A loop tyrosine, beside an aspartate and a leucine, marks this site on D,D-heptose 1,7-bisphosphate phosphatase from Bacillota. The binder is a nanobody. Every structure and binding outcome below is computed, not measured.

Target: MKVAFLDRDGTINLDYPDMDWKNVENPILLDGAITGMKLLNNQGFEIIIVSNQYIIGEGVITFEQFNSFHNQLLEVLAINNIRVLDSFICPHSRTDNCECCKPKTGLILQAIEKYPHIDLSESIMCGDSVSDLKCAKTMGLKFYGIDFGENAIKDLSCLPTLVR

Starting nanobody: EVQLVESGGGLVQPGRSLTLSCAASGFDFSIKYSGWYRQAPGKQRELVAAIGEVSTANADSVKGRFTISRDNAKNSIYLQMNSLRPEDTALYYCAASRRHRMSPEYWGQGTQVTVSS

The two are predicted to dock like this:
Amino acid sequence: MKVAFLDRDGTINLDYPDMDWKNVENPILLDGAITGMKLLNNQGFEIIIVSNQYIIGEGVITFEQFNSFHNQLLEVLAINNIRVLDSFICPHSRTDNCECCKPKTGLILQAIEKYPHIDLSESIMCGDSVSDLKCAKTMGLKFYGIDFGENAIKDLSCLPTLVR
Amino acid sequence: EVQLVESGGGLVQPGRSLTLSCAASGFDFSIKYSGWYRQAPGKQRELVAAIGEVSTANADSVKGRFTISRDNAKNSIYLQMNSLRPEDTALYYCAASRRHRMSPEYWGQGTQVTVSS
């Protein structure tokens, strides 16, 4: 099973400064996100979302606010015939020293434990931050950065031409 | 060289409506992310609504009452404000960003909305 591990904020949907998240009820999808995710599914990738959500543990938003936003995102993707296999999030404060906040690898390890047939050598990771790159590097995943890094892409719709 | 100019603020009674406008020069609203923020006296500036190419987002406190929209021909965004309440009293700012993050690079000077009897 090959997987595209996708960061959420700044990769699939519009990101915001931490304090603005308390006032964001629903997602705005980024340009190329729907097209790119459909193409990933058509090329045989399962999609797994992996997201740092330290604003939950830091008290900016509640779990209910996070779930409402995330479920609305999944509904928009489903209406567009995009399959998302699962989502793994780190809800911990940055001072909690958890093992799941990227660049640490705990979110990827949780995915492998739940889906032991994931083939990392055929899998990719995409994100918009250095924490995503470092996480991917530690796990041996091919990485594509939104507007940064060696394998920079403009948006998710550019992934199929860069995947190998 | 980017300028954002808000207009349409004023004094209104509770329950009435108001439309804010923001015109841009040196920035193209049709291809980027933009929104409305507000700042009440003694409060932090807060996001009210955001707009991308094909979708919008609203703060929970204004859901169902405020609608953001865009007119690409006029290179403008709007905030339609219905069922206004005294707590909507604030200085309203237009803001814009070129990136996949709404960390606005450009701000207008603001237009005052005052809701009182």

Substitutions always refer to the nanobody and are made in the parent sequence, the best design so far.

## Design 1

Arg99 in CDR3 only grazes target Leu14. What does Arg99→Trp do?

Prediction: The modelled interface deteriorates. Tryptophan also just grazes Leu14, so the contacts leave the decline unexplained.

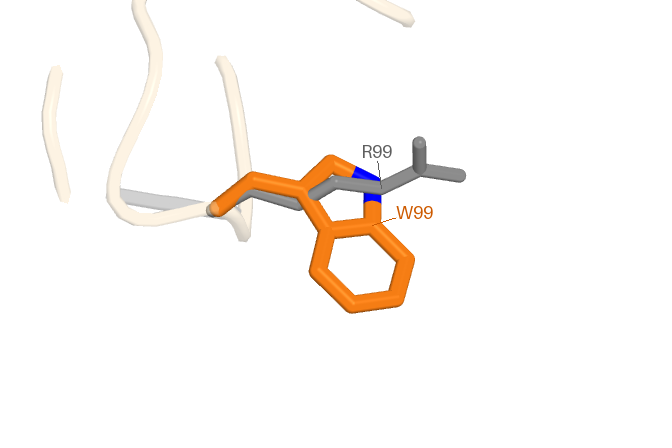
Arg99→Trp, with the old side chain gray and the new orange; target residues, blue in close-ups, are too distant to appear here. Each close-up shows one of several predicted models, with close polar atoms joined by dashes; the text follows the consensus of the predictions, so the two can differ.

## Design 2

His100 in CDR3 rests against target Gly10, Leu30, Asp128 and Ile146, hydrogen-bonds to Asp128 and pairs backbones with Asp15. How does His100→Asn fare?

Prediction: The modelled interface improves, and Asn100 enters the parent sequence. It keeps the hydrogen bonds and adds one to the Gly10 backbone. That probably outweighs losing the Ile146 contact and a backbone bond between nanobody Asn58 and target Glu25.

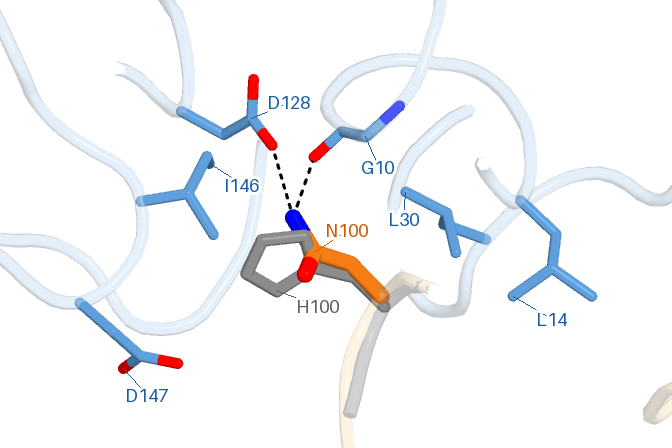
His100→Asn beside target Gly10, Leu30 and Asp128.

## Design 3

Asn100 bonds to target Gly10, Asp15 and Asp128. What follows from Asn100→Arg?

Prediction: The modelled interface holds about level, and Asn100 stays. Arginine keeps the Gly10 bond and forms salt bridges with target Asp128 and Asp147. Nanobody Tyr37 loses its bond to target Asp20, perhaps offsetting the gain.

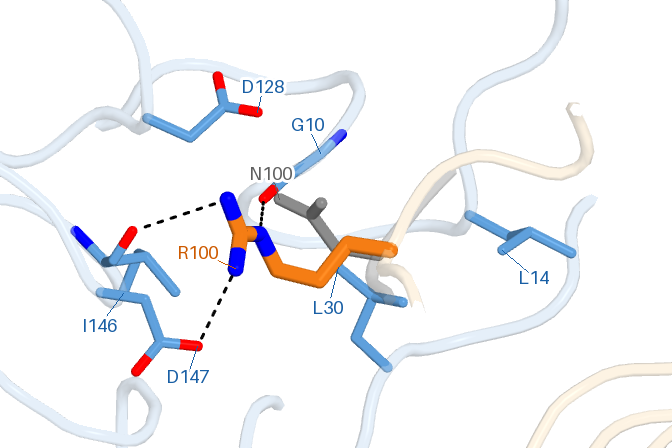
Asn100→Arg beside target Gly10, Asp128 and Asp147.

## Design 4

Tyr33 in CDR1 covers target Leu14, Ile28 and Leu30 and hydrogen-bonds to the Asp31 backbone. What happens with Tyr33→Glu?

Prediction: The modelled interface deteriorates sharply. Only the Leu14 contact survives; a carboxylate probably suits this hydrophobic patch poorly.

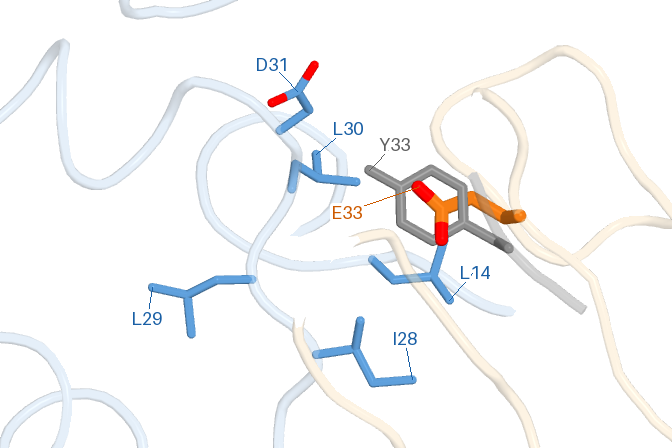
Tyr33→Glu beside target Leu14, Ile28, Leu30 and Asp31.

## Design 5

Asn100 bonds to target Gly10 and Asp128, while Ser103, also in CDR3, brushes target Pro17. What do Asn100→Leu and Ser103→Lys do?

Prediction: Together they make the modelled interface deteriorate. Leucine touches target Leu30 and Ile146, but its nonpolar side chain cannot keep those bonds. Lysine finds no lasting partner, and nanobody Tyr37 releases target Asp20. Either substitution could be responsible.

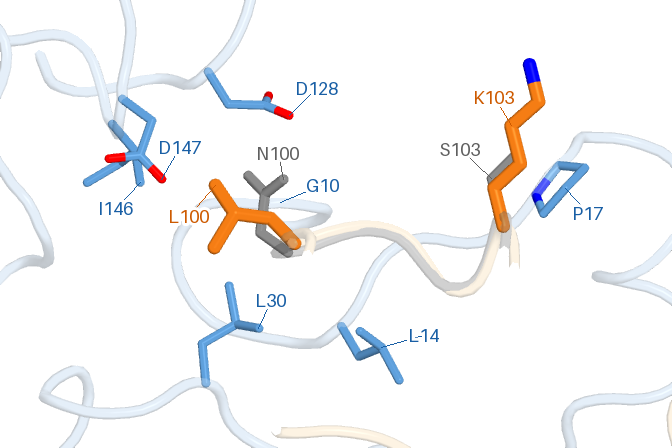
Asn100→Leu and Ser103→Lys with target Gly10, Pro17 and Asp128.

## Design 6

Arg101 in CDR3 lies against target Asp15 and Tyr16. How does Arg101→Ala fare?

Prediction: A large deterioration of the modelled interface follows, despite a new backbone bond between nanobody Ala59 and target Asn23. Alanine touches only Asp15, suggesting that reaching Tyr16 matters. The lost positive charge may also count on this acidic surface.

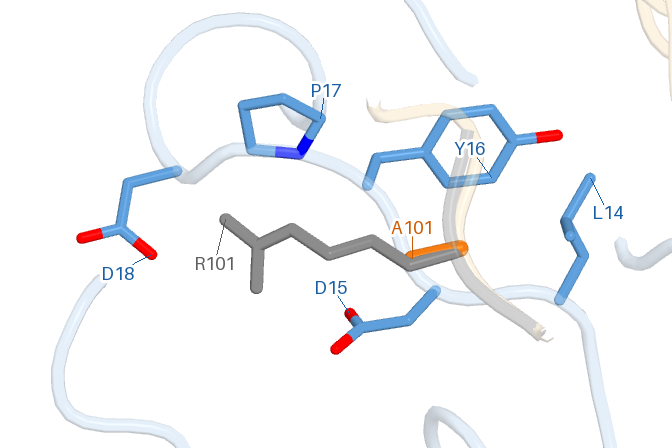
Arg101→Ala beside target Asp15 and Tyr16.

## Design 7

Thr56 in CDR2 bonds through its backbone to target Asn26; Ser97 in CDR3 has no persistent target contact. What comes of Thr56→Ala with Ser97→Ala?

Prediction: The modelled interface improves, and both join the parent sequence. Neither alanine steadily touches the target, and nanobody Tyr37 loses its bond to target Asp20, so the contacts do not explain the gain.

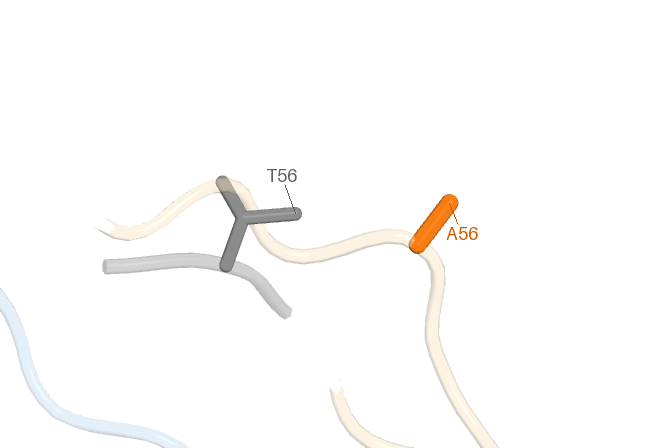
Thr56→Ala, with the old binder overlaid on the new pose.

## Design 8

Tyr33 spans the target's Leu14, Ile28 and Leu30 and bonds to Asp31. What does Tyr33→Met do?

Prediction: The modelled interface deteriorates greatly. Methionine keeps only Leu14. Nanobody Lys32 loses its salt bridge to target Asp31, while nanobody Arg99 gains one to target Asp147. Hydrophobicity alone seems insufficient: like glutamate, methionine lacks the broad ring and its hydroxyl.

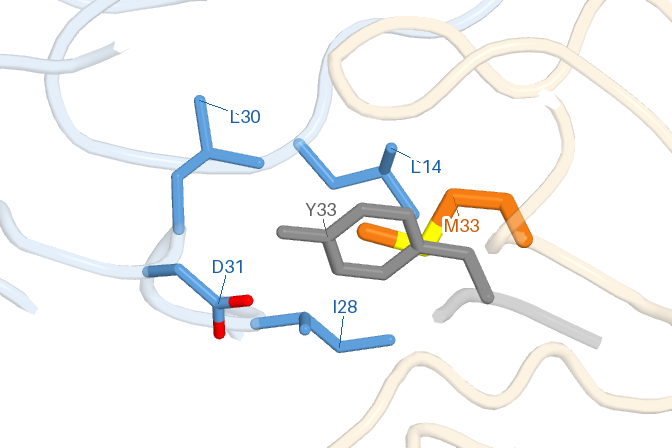
Tyr33→Met beside target Leu14, Ile28 and Leu30.

## Design 9

Ile51 and Gly52 in CDR2 both skim target Ile28. What follows from Ile51→Val with Gly52→Glu?

Prediction: The modelled interface deteriorates severely, leaving no reliable pose. Glutamate may not fit where glycine sits, though its effect is not isolated.

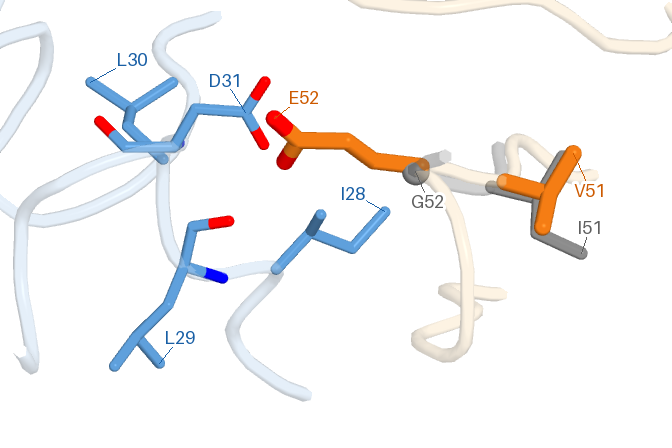
Ile51→Val and Gly52→Glu overlaid on the parent's pose, near target Ile28 and Asp31.

## Design 10

Tyr33 covers the target's hydrophobic patch. Met102 in CDR3 contacts target Leu14 and Tyr16 and pairs backbones with Asp15. How do Tyr33→Ile and Met102→Val fare?

Prediction: The modelled interface deteriorates steeply, and the nanobody cannot be placed with confidence. Earlier designs make the loss of Tyr33 a likely cause, but valine may contribute.

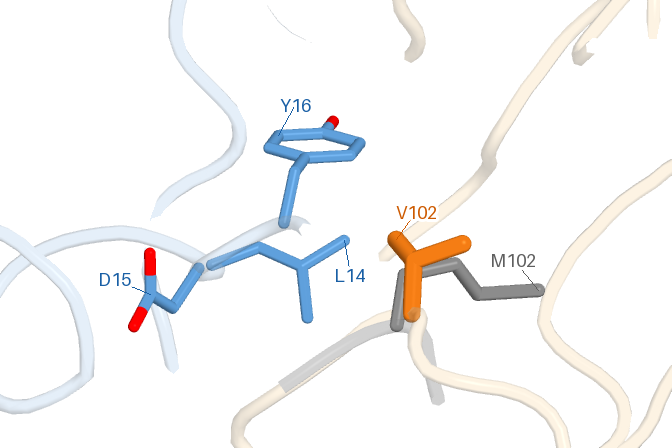
Met102→Val beside target Leu14, Asp15 and Tyr16.

## Design 11

Glu53 in CDR2 sits near the similarly charged target Asp31, and Met102 leans on target Leu14 and Tyr16. What about Glu53→His with Met102→Val?

Prediction: The modelled interface deteriorates. Histidine removes the like-charge pairing and just brushes Asp31, valine keeps methionine's partners, and nanobody Tyr37 regains target Asp20, so the contacts offer no clear cause. The milder decline does point to Tyr33→Ile as a burden in the previous design.

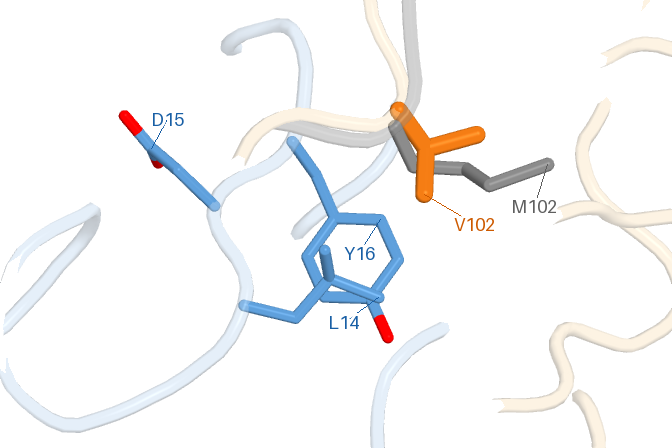
Met102→Val with target Leu14, Asp15 and Tyr16.

## Design 12

Met102 lies along target Leu14, Asp15 and Tyr16. What does Met102→Gly do?

Prediction: The modelled interface deteriorates heavily. Glycine merely grazes Asp15. In the nanobody, Tyr37 regains target Asp20, but Asn100 loses its bond to target Asp128 and Arg101 comes away from Asp15 and Tyr16. A side chain at 102 probably steadies the whole loop.

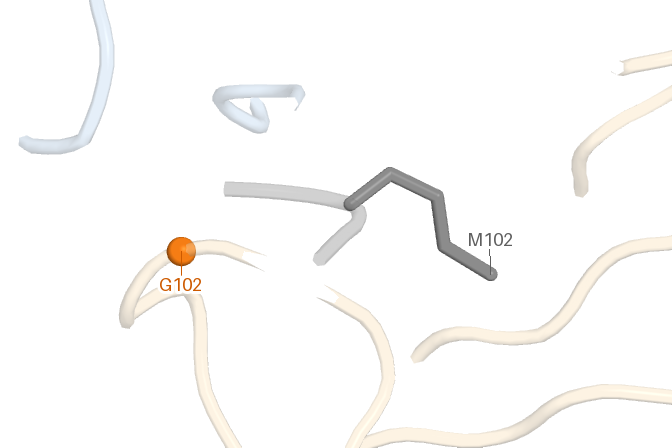
Met102→Gly, with the old binder overlaid on the new pose.

## Design 13

Lys32 in CDR1 forms a salt bridge with target Asp31; Val54 in CDR2 makes no lasting target contact. What follows from Lys32→Tyr with Val54→Lys?

Prediction: The modelled interface is essentially unchanged, and the parent sequence stays. Neither new residue engages the target steadily, suggesting that the bridge is dispensable.

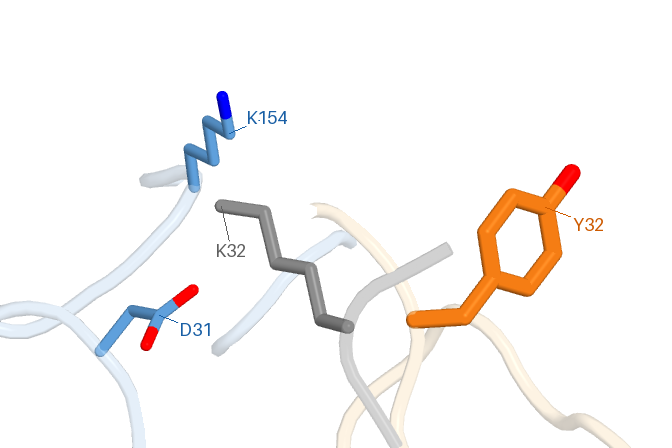
Lys32→Tyr near target Asp31 and Lys154.

## Design 14

Ala50 in CDR2 sits against target Tyr16. How does Ala50→Tyr fare?

Prediction: The modelled interface deteriorates drastically, with no dependable pose. The space beside Tyr16 is probably too tight for another ring.

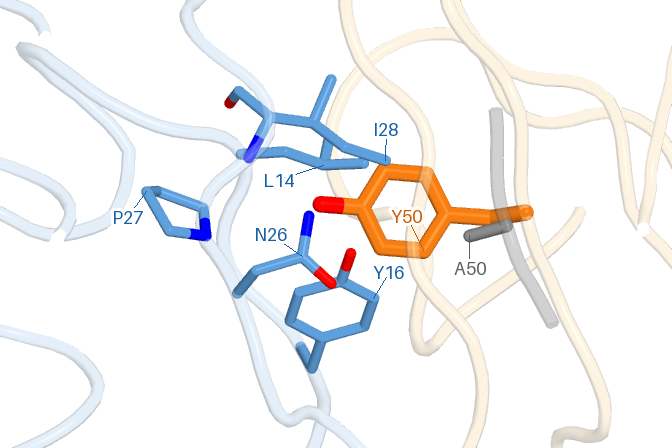
Ala50→Tyr overlaid on the parent's pose, beside target Tyr16 and Ile28.

## Design 15

Ala50 touches target Tyr16, and Asn100 bonds to target Gly10 and Asp128. What comes of Ala50→Tyr with Asn100→Leu?

Prediction: Again the modelled interface deteriorates sharply and the pose is uncertain. Ala50→Tyr does this alone, and leucine brings no rescue.

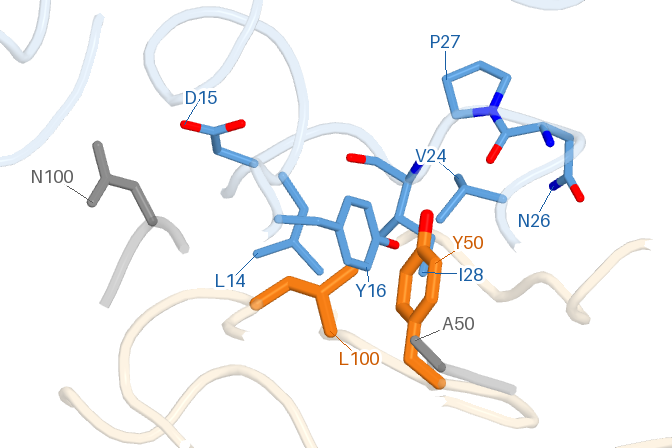
Ala50→Tyr and Asn100→Leu overlaid on the parent's pose, with target Leu14, Tyr16 and Ile28.

## Design 16

Ala50 meets target Tyr16, and Ile51 lightly touches target Ile28. What do Ala50→Pro and Ile51→Met do?

Prediction: The modelled interface deteriorates. Proline keeps Tyr16 and adds Ile28, which methionine only skims. These contacts do not explain the loss; proline might strain the backbone.

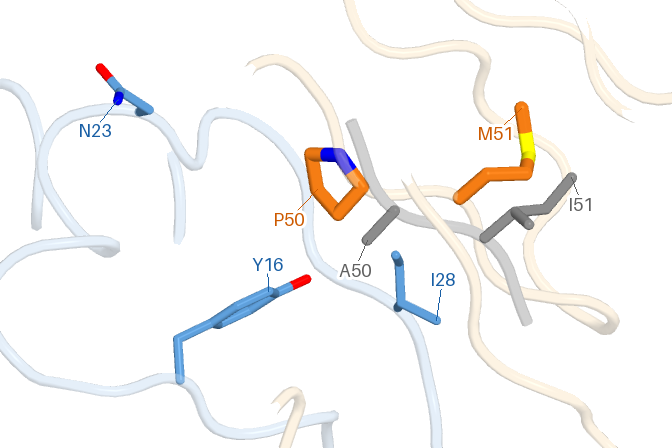
Ala50→Pro and Ile51→Met near target Tyr16 and Ile28.

## Design 17

Ala50 and Arg101 both contact target Tyr16, and Arg101 also meets Asp15. What happens with Ala50→Met and Arg101→Met?

Prediction: The modelled interface deteriorates greatly, and no trustworthy pose emerges. Crowding at 50 and loss of the arginine are both plausible causes.

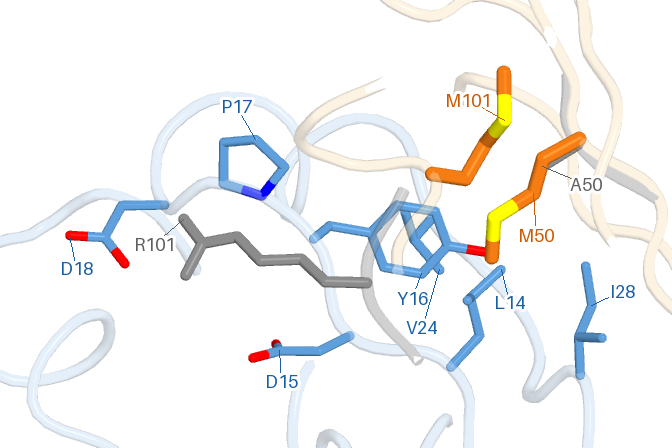
Ala50→Met and Arg101→Met overlaid on the parent's pose, near target Asp15 and Tyr16.

## Design 18

In CDR2, Ala57 rests on target Ile28, and the Asn58 backbone bonds to target Asn26. How do Ala57→Asn and Asn58→Tyr fare?

Prediction: The modelled interface improves, and both are kept. Asn57 hydrogen-bonds to the target backbone at Asn23, Glu25 and Asn26 and contacts Val24, while Tyr58 only brushes Asn23 and Glu25. Nanobody Tyr33 and Tyr37 gain bonds to target Asp31 and Asp20, respectively. An amide, both donor and acceptor, probably suits this exposed backbone, though neither substitution is tested alone.

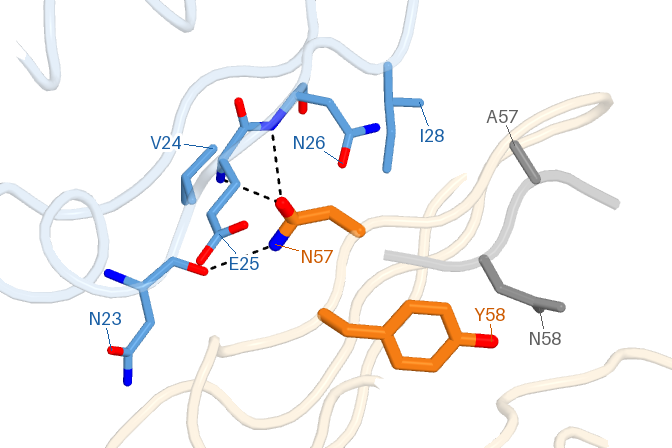
Ala57→Asn and Asn58→Tyr near target Asn23, Val24, Glu25 and Asn26, with the old binder overlaid on the new pose.

## What the predictions favor

Design 18 is the best overall, with a modelled interface greatly improved over the start. It carries His100→Asn, Thr56→Ala, Ser97→Ala, Ala57→Asn and Asn58→Tyr.

Final nanobody: EVQLVESGGGLVQPGRSLTLSCAASGFDFSIKYSGWYRQAPGKQRELVAAIGEVSANYADSVKGRFTISRDNAKNSIYLQMNSLRPEDTALYYCAAARRNRMSPEYWGQGTQVTVSS

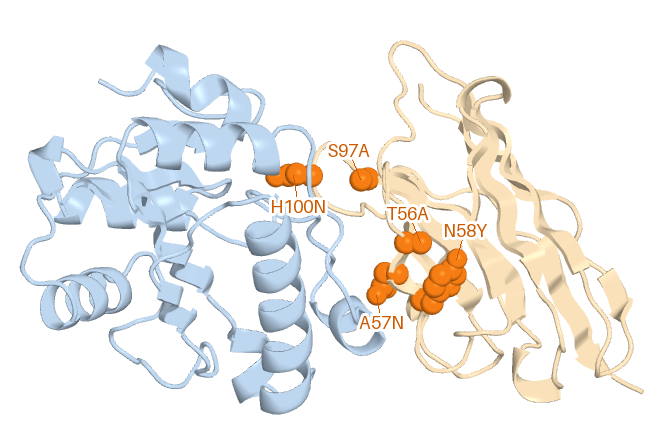
The final complex, with the target pale blue, the nanobody pale orange and side chains that differ from the start as orange spheres.

The predictions favor tyrosine at nanobody position 33, over target Leu14, Ile28 and Leu30. Around target Tyr16, they favor a small alanine at 50, a long arginine at 101 and a hydrophobic methionine at 102. Polar side chains that reach the target backbone appear to help: asparagine or arginine at 100, and asparagine at 57, tested only alongside tyrosine at 58.

They disfavor replacing nanobody Tyr33, adding bulk at 50, trimming 101 or 102, and placing tryptophan at 99. Glutamate at 52, seen only in a paired substitution, is probably also best avoided.